Interviewer: The target is a bacterial MoaD/ThiS family protein, with this sequence: MVEIEVLIFGAAAMNTKADRVTVAVGVRATVRDVLVALREQHPGLRFALPNPDTGRLAVNQAFARGDHEVKAGDEVALITLLGGG

The starting nanobody, numbered sequentially like the target, is: EVQLVESGGGLVQAGGSLRLFCAASGFTLNFIFSAWLRQAPGKRREWVALIFGPGITEYADSVKDRFTISRDNAKNTVSLQMNSLKPEDTAIYFCARRGRYGPALWGQGTQVTVSS

Computed backbone of the complex, before any changes:
């Protein structure tokens, strides 16, 4: 298991009162794995992330597809909140 | 301490346009995230538009294709172009901006009133 720091922006940051959280994921975890882990390991995010497919992650300041592998040292940011789903 | 100040609000007829501006007082901070929110009378504050990083934007469905968020890094401002305004867009509009870490800074708001 590896730990990934996820920067939190928008409504999720207001509700959790945190600018970041840490999630534990397997090696070679994808963006979707991180979104699932965020929801499972930080229940306070579930209102802003009602399922992992509604979340948008930026990896190194670019939106990444669900199958994109997250590597050590990547800057990962959750930028969801507008209910545009 | 740095403050955000919104401007550009006012009274406009339905179908009209306004452009809101948000400026930081004091010296420049490295804002990576900026957003506009609004609060109508008797309602909860809602997110309207955001801009992140090099220029990723998102919009609430109710304003998509009518509102455009823009950022001017040289002037350290963020703006909201509001077109095709509707009476339901009437609200106090707030700017929020944040660096990579730490809490967001907020403005005091600017009133937008759209008459039918």
């Amino acid at each position: 298991m590896v730990e990934i720091e996820v920067l939190i922006f928008g409504a999720a940051a207001m509700n959790t009162k945190a600018d970041r959280v840490t999630v534990a994921v397997g090696v070679r975890a994808t963006v979707r794995d991180v979104l699932v882990a965020l929801r499972e390991q930080h229940p306070g995010l579930r209102f802003a992330l009602p399922n992992p497919d509604t979340g948008r992650l930026a990896v190194n300041q670019a939106f990444a597809r669900g199958d994109h592998e997250v590597k050590a040292g990547d800057e990962v940011a959750l930028i969801t909140l507008l209910g545009g789903g | 301490e740095v403050q955000l100040v919104e401007s550009g609000g006012g009274l406009v007829q339905a179908g009209g346009s306004l452009r809101l501006f948000c400026a930081a007082s004091g010296f420049t901070l490295n804002f990576i995230f900026s957003a506009w929110l609004r609060q109508a009378p008797g309602k909860r504050r809602e997110w309207v538009a955001l801009i992140f990083g090099p220029g990723i934007t998102e919009y609430a469905d109710s304003v998509k294709d009518r509102f455009t968020i823009s950022r001017d890094n040289a002037k350290n401002t963020v703006s909201l172009q509001m077109n095709s305004l509707k009476p339901e867009d009437t609200a106090i509009y707030f700017c929020a901006r944040r660096g990579r870490y730490g809490p967001a800074l907020w403005g005091q708001g600017t009133q937008v009133t759209v008459s039918s």

Designer: Every structure and outcome here comes from computation, with no affinity measured.

Interviewer: What happens with serine in place of the binder's Ile56 in CDR2 and leucine in place of Arg100 in CDR3?

Designer: Ile56 lies against the target's Ala62 and Phe63, while Arg100 touches its Leu7 and forms a salt bridge with Glu75. The variant is a far poorer predicted binder, with no reliable placement. Losing hydrophobic contact, the charge pair or both could be responsible.

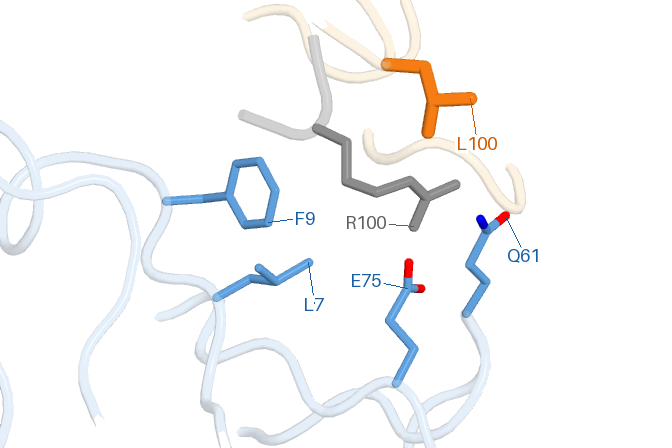
Leucine at binder position 100, overlaid on the parent pose near Leu7, Phe9 and Glu75, with old side chains gray, new ones orange and target residues blue. In every panel, a dashed line is a polar contact in that particular model; a bond that most other predictions lack is treated as absent in the text.

Interviewer: And isoleucine in place of Leu50, with serine in place of Pro54, both in CDR2?

Designer: Leu50 meets the target's Ile79 and Leu81, and Pro54 its Gln61. Predicted binding is reduced. Ile50 trades Leu81 for Phe63, and Ser54 hydrogen-bonds to Gln61, but the pose shifts and the binder's Ile32 loses the target's Phe9. The new contacts apparently don't make up for the old fit.

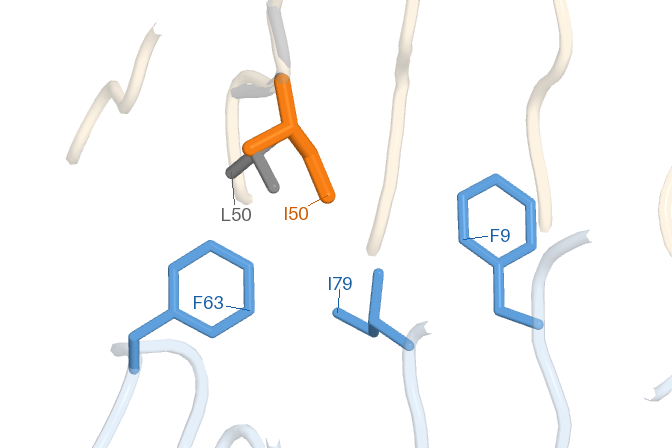
Isoleucine at position 50 near Phe9, Phe63 and Ile79, with the old binder overlaid on the new pose.

Interviewer: What about methionine in place of Thr57 in CDR2?

Designer: Thr57 has no lasting contact with the target. The modelled interaction gets stronger, so this becomes the parent sequence. Met57 makes no steady contact either, but the binder's Phe52 now reaches the target's Ala58, suggesting an indirect effect on the loop.

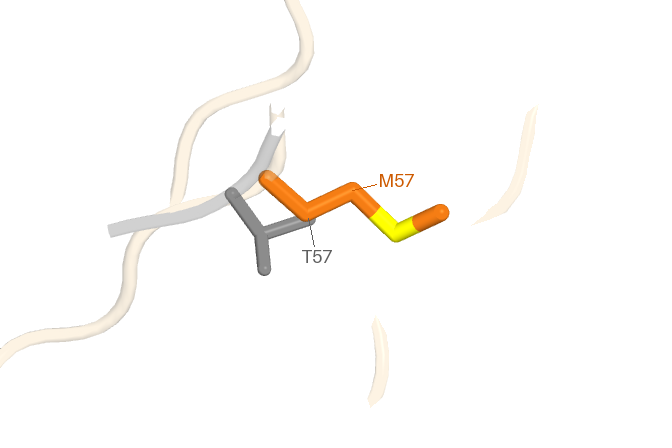
Methionine at position 57, with no target residue close enough to draw.

Interviewer: Suppose CDR1 has serine in place of Ile32.

Designer: Ile32 rests against the target's Phe9 and Gln61. The swap is expected to hurt badly. Serine only grazes Gln61, and CDR3 loses contacts with the target's Leu7 and Glu5. A small polar side chain probably cannot cover the Phe9 ring.

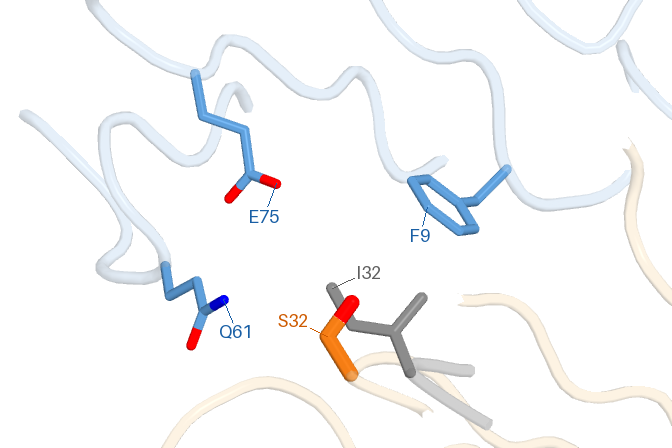
Serine at position 32, with the target's Phe9, Gln61 and Glu75.

Interviewer: How does tyrosine in place of Ile56 fare?

Designer: Compared with isoleucine, which sits against the target's Ala62 and Phe63, it is predicted to bind much more weakly. Tyrosine keeps Phe63 and hydrogen-bonds to the target's Arg56, but loses Ala62, and contacts elsewhere slip. The ring may be the wrong shape for this spot.

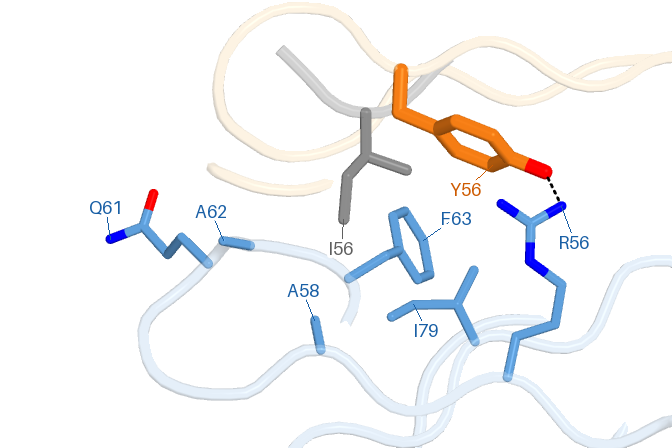
Tyrosine at position 56 among target residues including Arg56, Ala62 and Phe63.

Interviewer: What does glutamate in place of Arg98 in CDR3 do?

Designer: Arg98 hydrogen-bonds to the backbone of the target's Ile8 and Asp19 and leans against Phe9 and Asp19. Predicted binding is sharply reduced, and no dependable pose emerges. Glutamate cannot donate those hydrogen bonds and would bring negative charge near Asp19, which likely explains the loss.

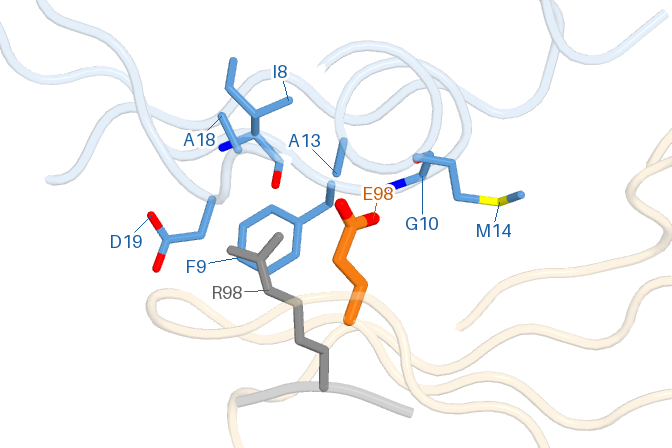
Glutamate at position 98, overlaid on the parent pose near Ile8, Phe9 and Asp19.

Interviewer: Take tyrosine in place of Phe52 in CDR2, with asparagine in place of Tyr101 in CDR3.

Designer: Phe52 nestles among the target's Phe9, Ala58, Gln61, Ala77 and Ile79. Tyr101 covers its Leu7 and Arg20 and hydrogen-bonds to Glu5. The modelled interaction gets much weaker. Tyr52 keeps its neighbors and adds a hydrogen bond to Glu75, while Asn101 has only a hydrogen bond to Arg20. Lost cover over Leu7 is a plausible cause, though neither swap is isolated.

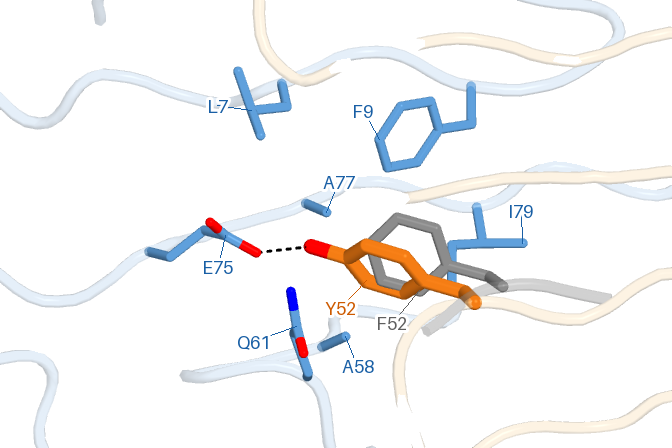
Tyrosine at position 52, with target residues including Phe9, Glu75 and Ile79.

Interviewer: And aspartate in place of Gly53, with valine in place of Ile56?

Designer: In CDR2, Gly53 just brushes the target's Gln61, and Ile56 meets its Ala62 and Phe63. This is a much poorer predicted binder, with an uncertain pose. Aspartate might strain the loop, or valine might be too short.

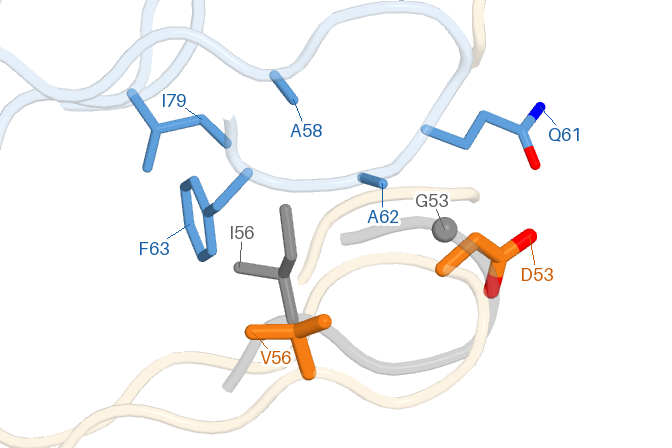
Aspartate at position 53 and valine at 56, near Gln61, Ala62 and Phe63.

Interviewer: What about threonine in place of Gly99 in CDR3?

Designer: Gly99 makes only glancing contact with the target's Phe9. Predicted binding is essentially unchanged, and the parent sequence stays. Threonine's contact is just as faint, so there seems to be spare room here.

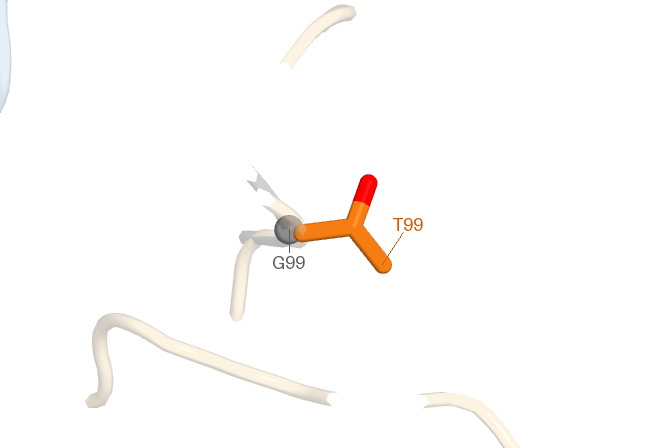
Threonine at position 99, with no target residue near enough to show.

Interviewer: Consider tyrosine in place of Arg100 and valine in place of Tyr101.

Designer: These CDR3 residues share the target's Leu7, with Arg100 also pairing with Glu75, and Tyr101 reaching Glu5 and Arg20. Predicted binding is greatly reduced. Tyr100 keeps Leu7 and hydrogen-bonds to Gln61, Glu75 and Arg20, but Val101 merely skims Asp19 and Arg20. Those bonds apparently cannot replace the salt bridge and the ring at 101 together.

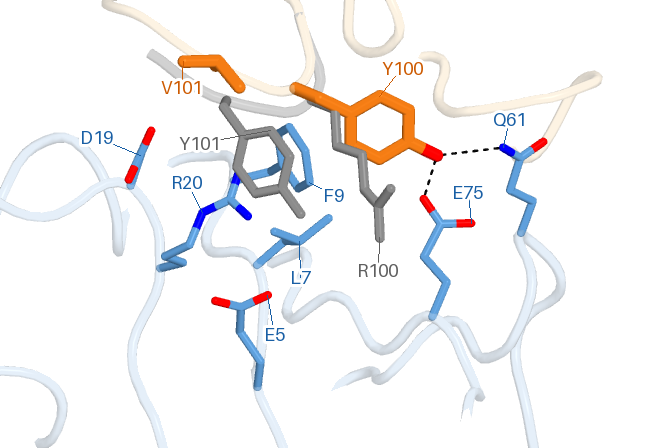
Tyrosine at position 100 and valine at 101, with target residues including Leu7, Arg20 and Glu75.

Interviewer: How about phenylalanine in place of Ile56?

Designer: Giving up isoleucine's contact with the target's Ala62 and Phe63 for this ring is expected to hurt considerably. Only Phe63 stays in contact. Since tyrosine also loses Ala62, the site seems to depend on shape as well as hydrophobicity.

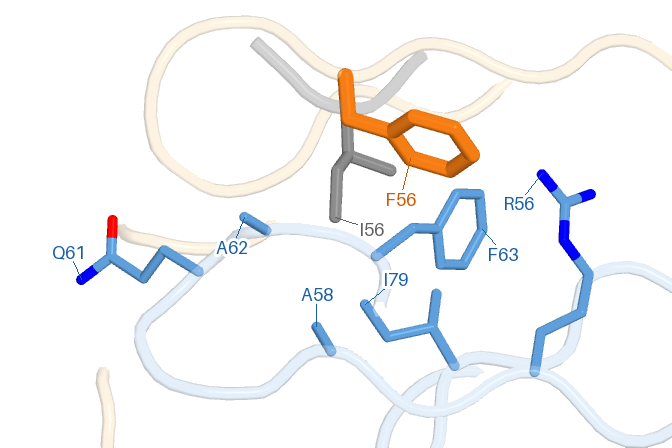
Phenylalanine at position 56 near Ala62, Phe63 and Ile79.

Interviewer: What happens with arginine in place of Gly55 in CDR2?

Designer: Gly55 has no consistent target contact. The variant is a better predicted binder and becomes the parent sequence, keeping Met57. Arginine only brushes the target's Ala62, so the contacts don't explain the gain.

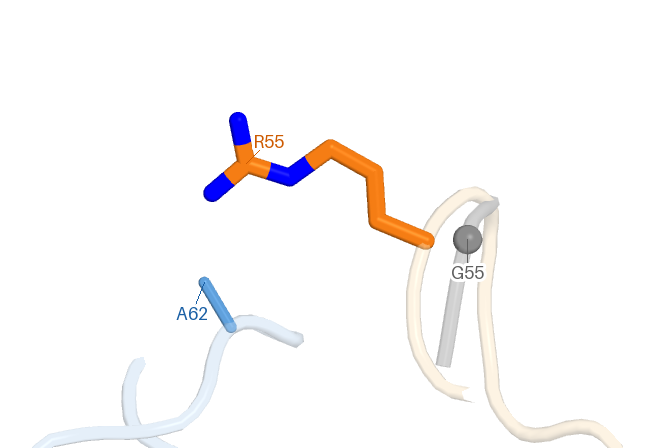
Arginine at position 55 beside the target's Ala62.

Interviewer: And asparagine in place of Phe52?

Designer: That ring fills the space among the target's Phe9, Ala58, Gln61, Ala77 and Ile79. The variant is predicted to bind far more weakly and cannot be placed with confidence. A small amide probably leaves this largely hydrophobic hollow unfilled.

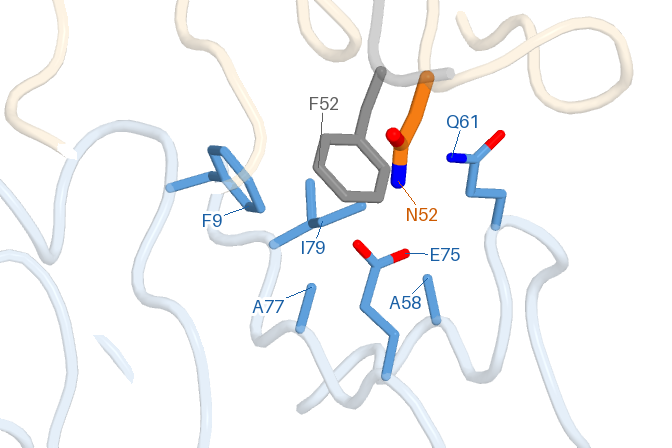
Asparagine at position 52 among target residues including Phe9, Ala58, Ala77 and Ile79.

Interviewer: What does serine in place of Arg98 do?

Designer: Arg98 holds the backbone of the target's Ile8 and Asp19 and lies against Phe9. The modelled interaction gets far weaker. Serine hardly reaches Phe9, and the hydrogen bonds are gone. Since a neutral residue hurts as well as glutamate, arginine's reach and donor groups likely matter, beyond simply avoiding repulsion.

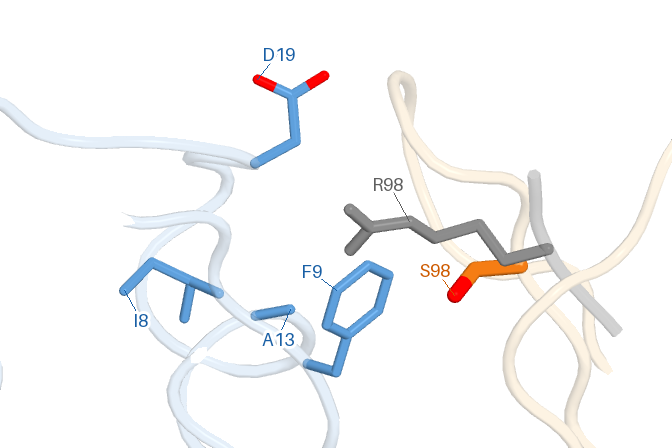
Serine at position 98, with Ile8, Phe9, Ala13 and Asp19.

Interviewer: Suppose CDR1 has tyrosine in place of Ile32 and glycine in place of Phe33.

Designer: Both original residues press against the target's Phe9, and Ile32 also meets Gln61. The result is a far poorer predicted binder. Tyr32 hydrogen-bonds to the target's Gln61 and Glu75 but leaves Phe9, which Gly33 scarcely contacts. Uncovering that ring is the likely cost.

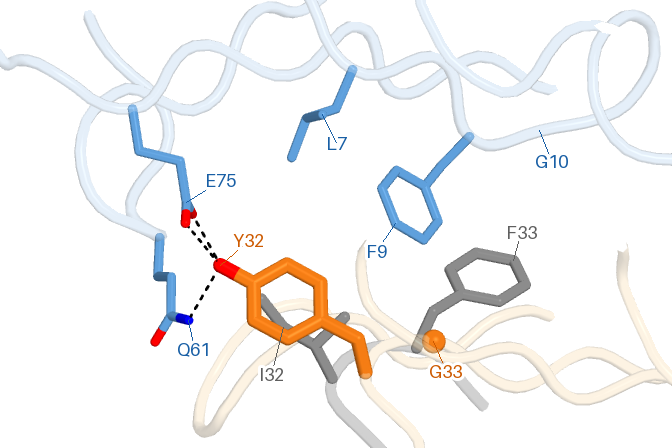
Tyrosine at position 32 and glycine at 33, near Phe9, Gln61 and Glu75.

Interviewer: What about glycine in place of Ser34 in CDR1, with lysine in place of Gly99?

Designer: Ser34 makes no steady target contact, and Gly99 only skims the target's Phe9. Predicted binding is improved, and both swaps join the parent sequence. Gly34 still has no steady contact and Lys99 still only skims Phe9, so the cause is unclear and neither swap can take the credit.

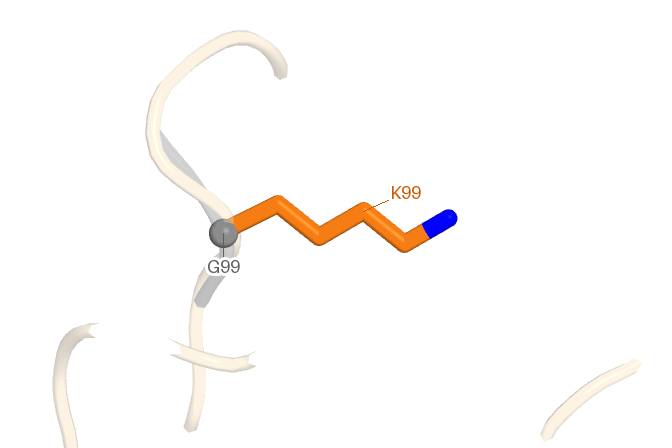
Lysine at position 99, with no target residue within drawing range.

Interviewer: And leucine in place of Pro54, with threonine in place of Gly102 in CDR3?

Designer: Pro54 rests on the target's Gln61, and the backbone of Gly102 hydrogen-bonds to its Asp19. The pair is expected to hurt substantially. Both contacts become faint, and the hydrogen bond disappears. Proline and glycine have unusual backbone preferences, so either swap might distort its loop.

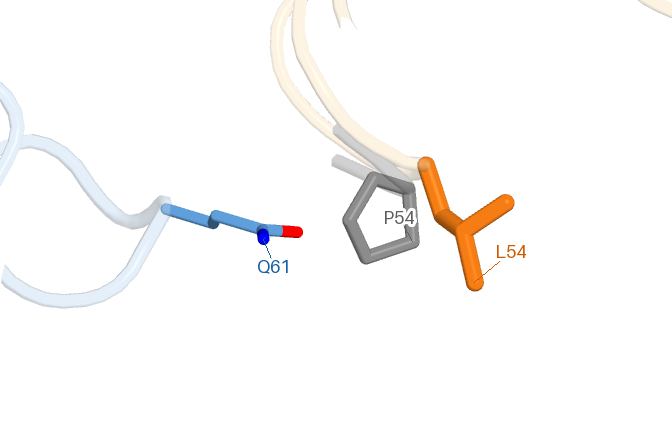
Leucine at position 54 beside the target's Gln61.

Interviewer: How does lysine in place of Arg55 fare alongside aspartate in place of Ile56?

Designer: Arg55 now grazes the target's Asn60, Gln61 and Ala62, while Ile56 lies against Gln61, Ala62 and Phe63. The variant is predicted to bind much more weakly. Lys55 has no steady contact. Asp56 keeps Ala62 and Phe63 and hydrogen-bonds to the latter's backbone, but placing a charge against this hydrophobic patch may be costly.

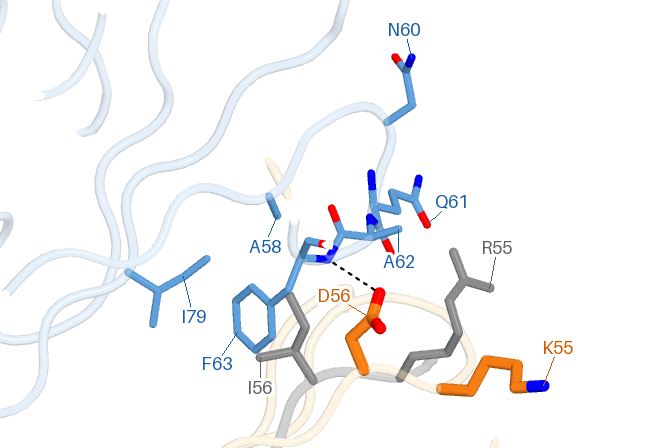
Lysine at position 55 and aspartate at 56, near Asn60, Gln61, Ala62 and Phe63.

Interviewer: What about tyrosine in place of Arg100, with arginine in place of Gly102?

Designer: Arg100 touches the target's Leu7 and pairs with its Glu75, and Gly102 bonds to its Asp19. Predicted binding is heavily reduced. Tyr100 contacts Leu7 and Phe9 and hydrogen-bonds to Gln61 and Glu75, while Arg102 hardly meets Asp19 despite their opposite charges. Losing the salt bridge, the backbone bond or both is the probable reason.

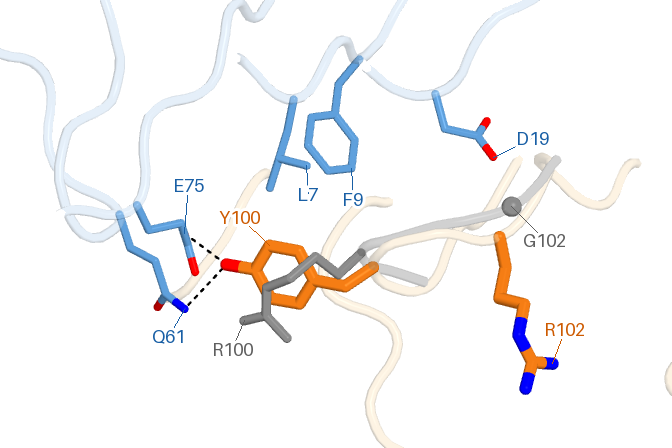
Tyrosine at position 100 and arginine at 102, with target residues including Leu7, Asp19 and Glu75.

Interviewer: Which design comes out best overall?

Designer: The one carrying Gly34, Arg55, Met57 and Lys99. It is a far better predicted binder than the start, with a confidently modelled interface. Its sequence is: EVQLVESGGGLVQAGGSLRLFCAASGFTLNFIFGAWLRQAPGKRREWVALIFGPRIMEYADSVKDRFTISRDNAKNTVSLQMNSLKPEDTAIYFCARRKRYGPALWGQGTQVTVSS

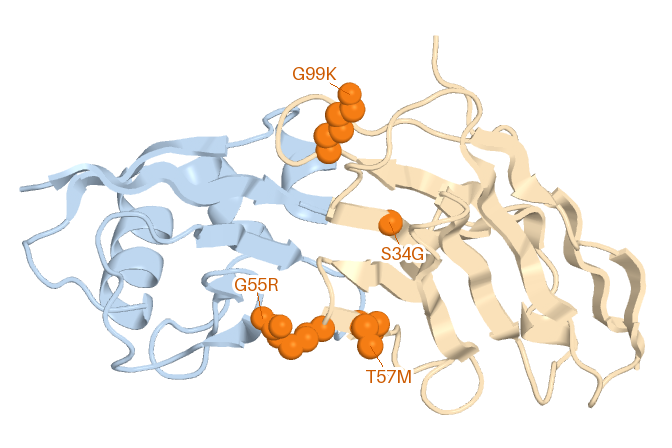
The final complex, with the target pale blue, the binder pale orange and side chains that differ from the start as orange spheres.

Interviewer: So what does this target want from a binder?

Designer: The predictions favor hydrophobic cover around the target's Phe9 and Ile79, supplied by the binder's Ile32, Phe33, Leu50 and Phe52, with isoleucine at 56 against the target's Ala62 and Phe63. They also favor arginine at 98 for the backbone of the target's Ile8 and Asp19. Single swaps support the choices at 32, 52, 56 and 98 most directly.

Combined swaps argue more tentatively for keeping the binder's Pro54, Arg100 opposite the target's Glu75, Tyr101 over its Leu7 and Arg20, and Gly102 beside its Asp19. The binder's Trp47 and Trp106 cover the target's Met14, and its Glu58 pairs with the target's Arg56, though these three are untested.

The predictions disfavor small polar residues at binder positions 32, 52 and 98, an acid at 98, aromatic rings at 56, and giving up hydrophobic fit or a salt bridge for extra hydrogen bonds. They favor keeping the core intact and varying its margins, where all the predicted gains arise.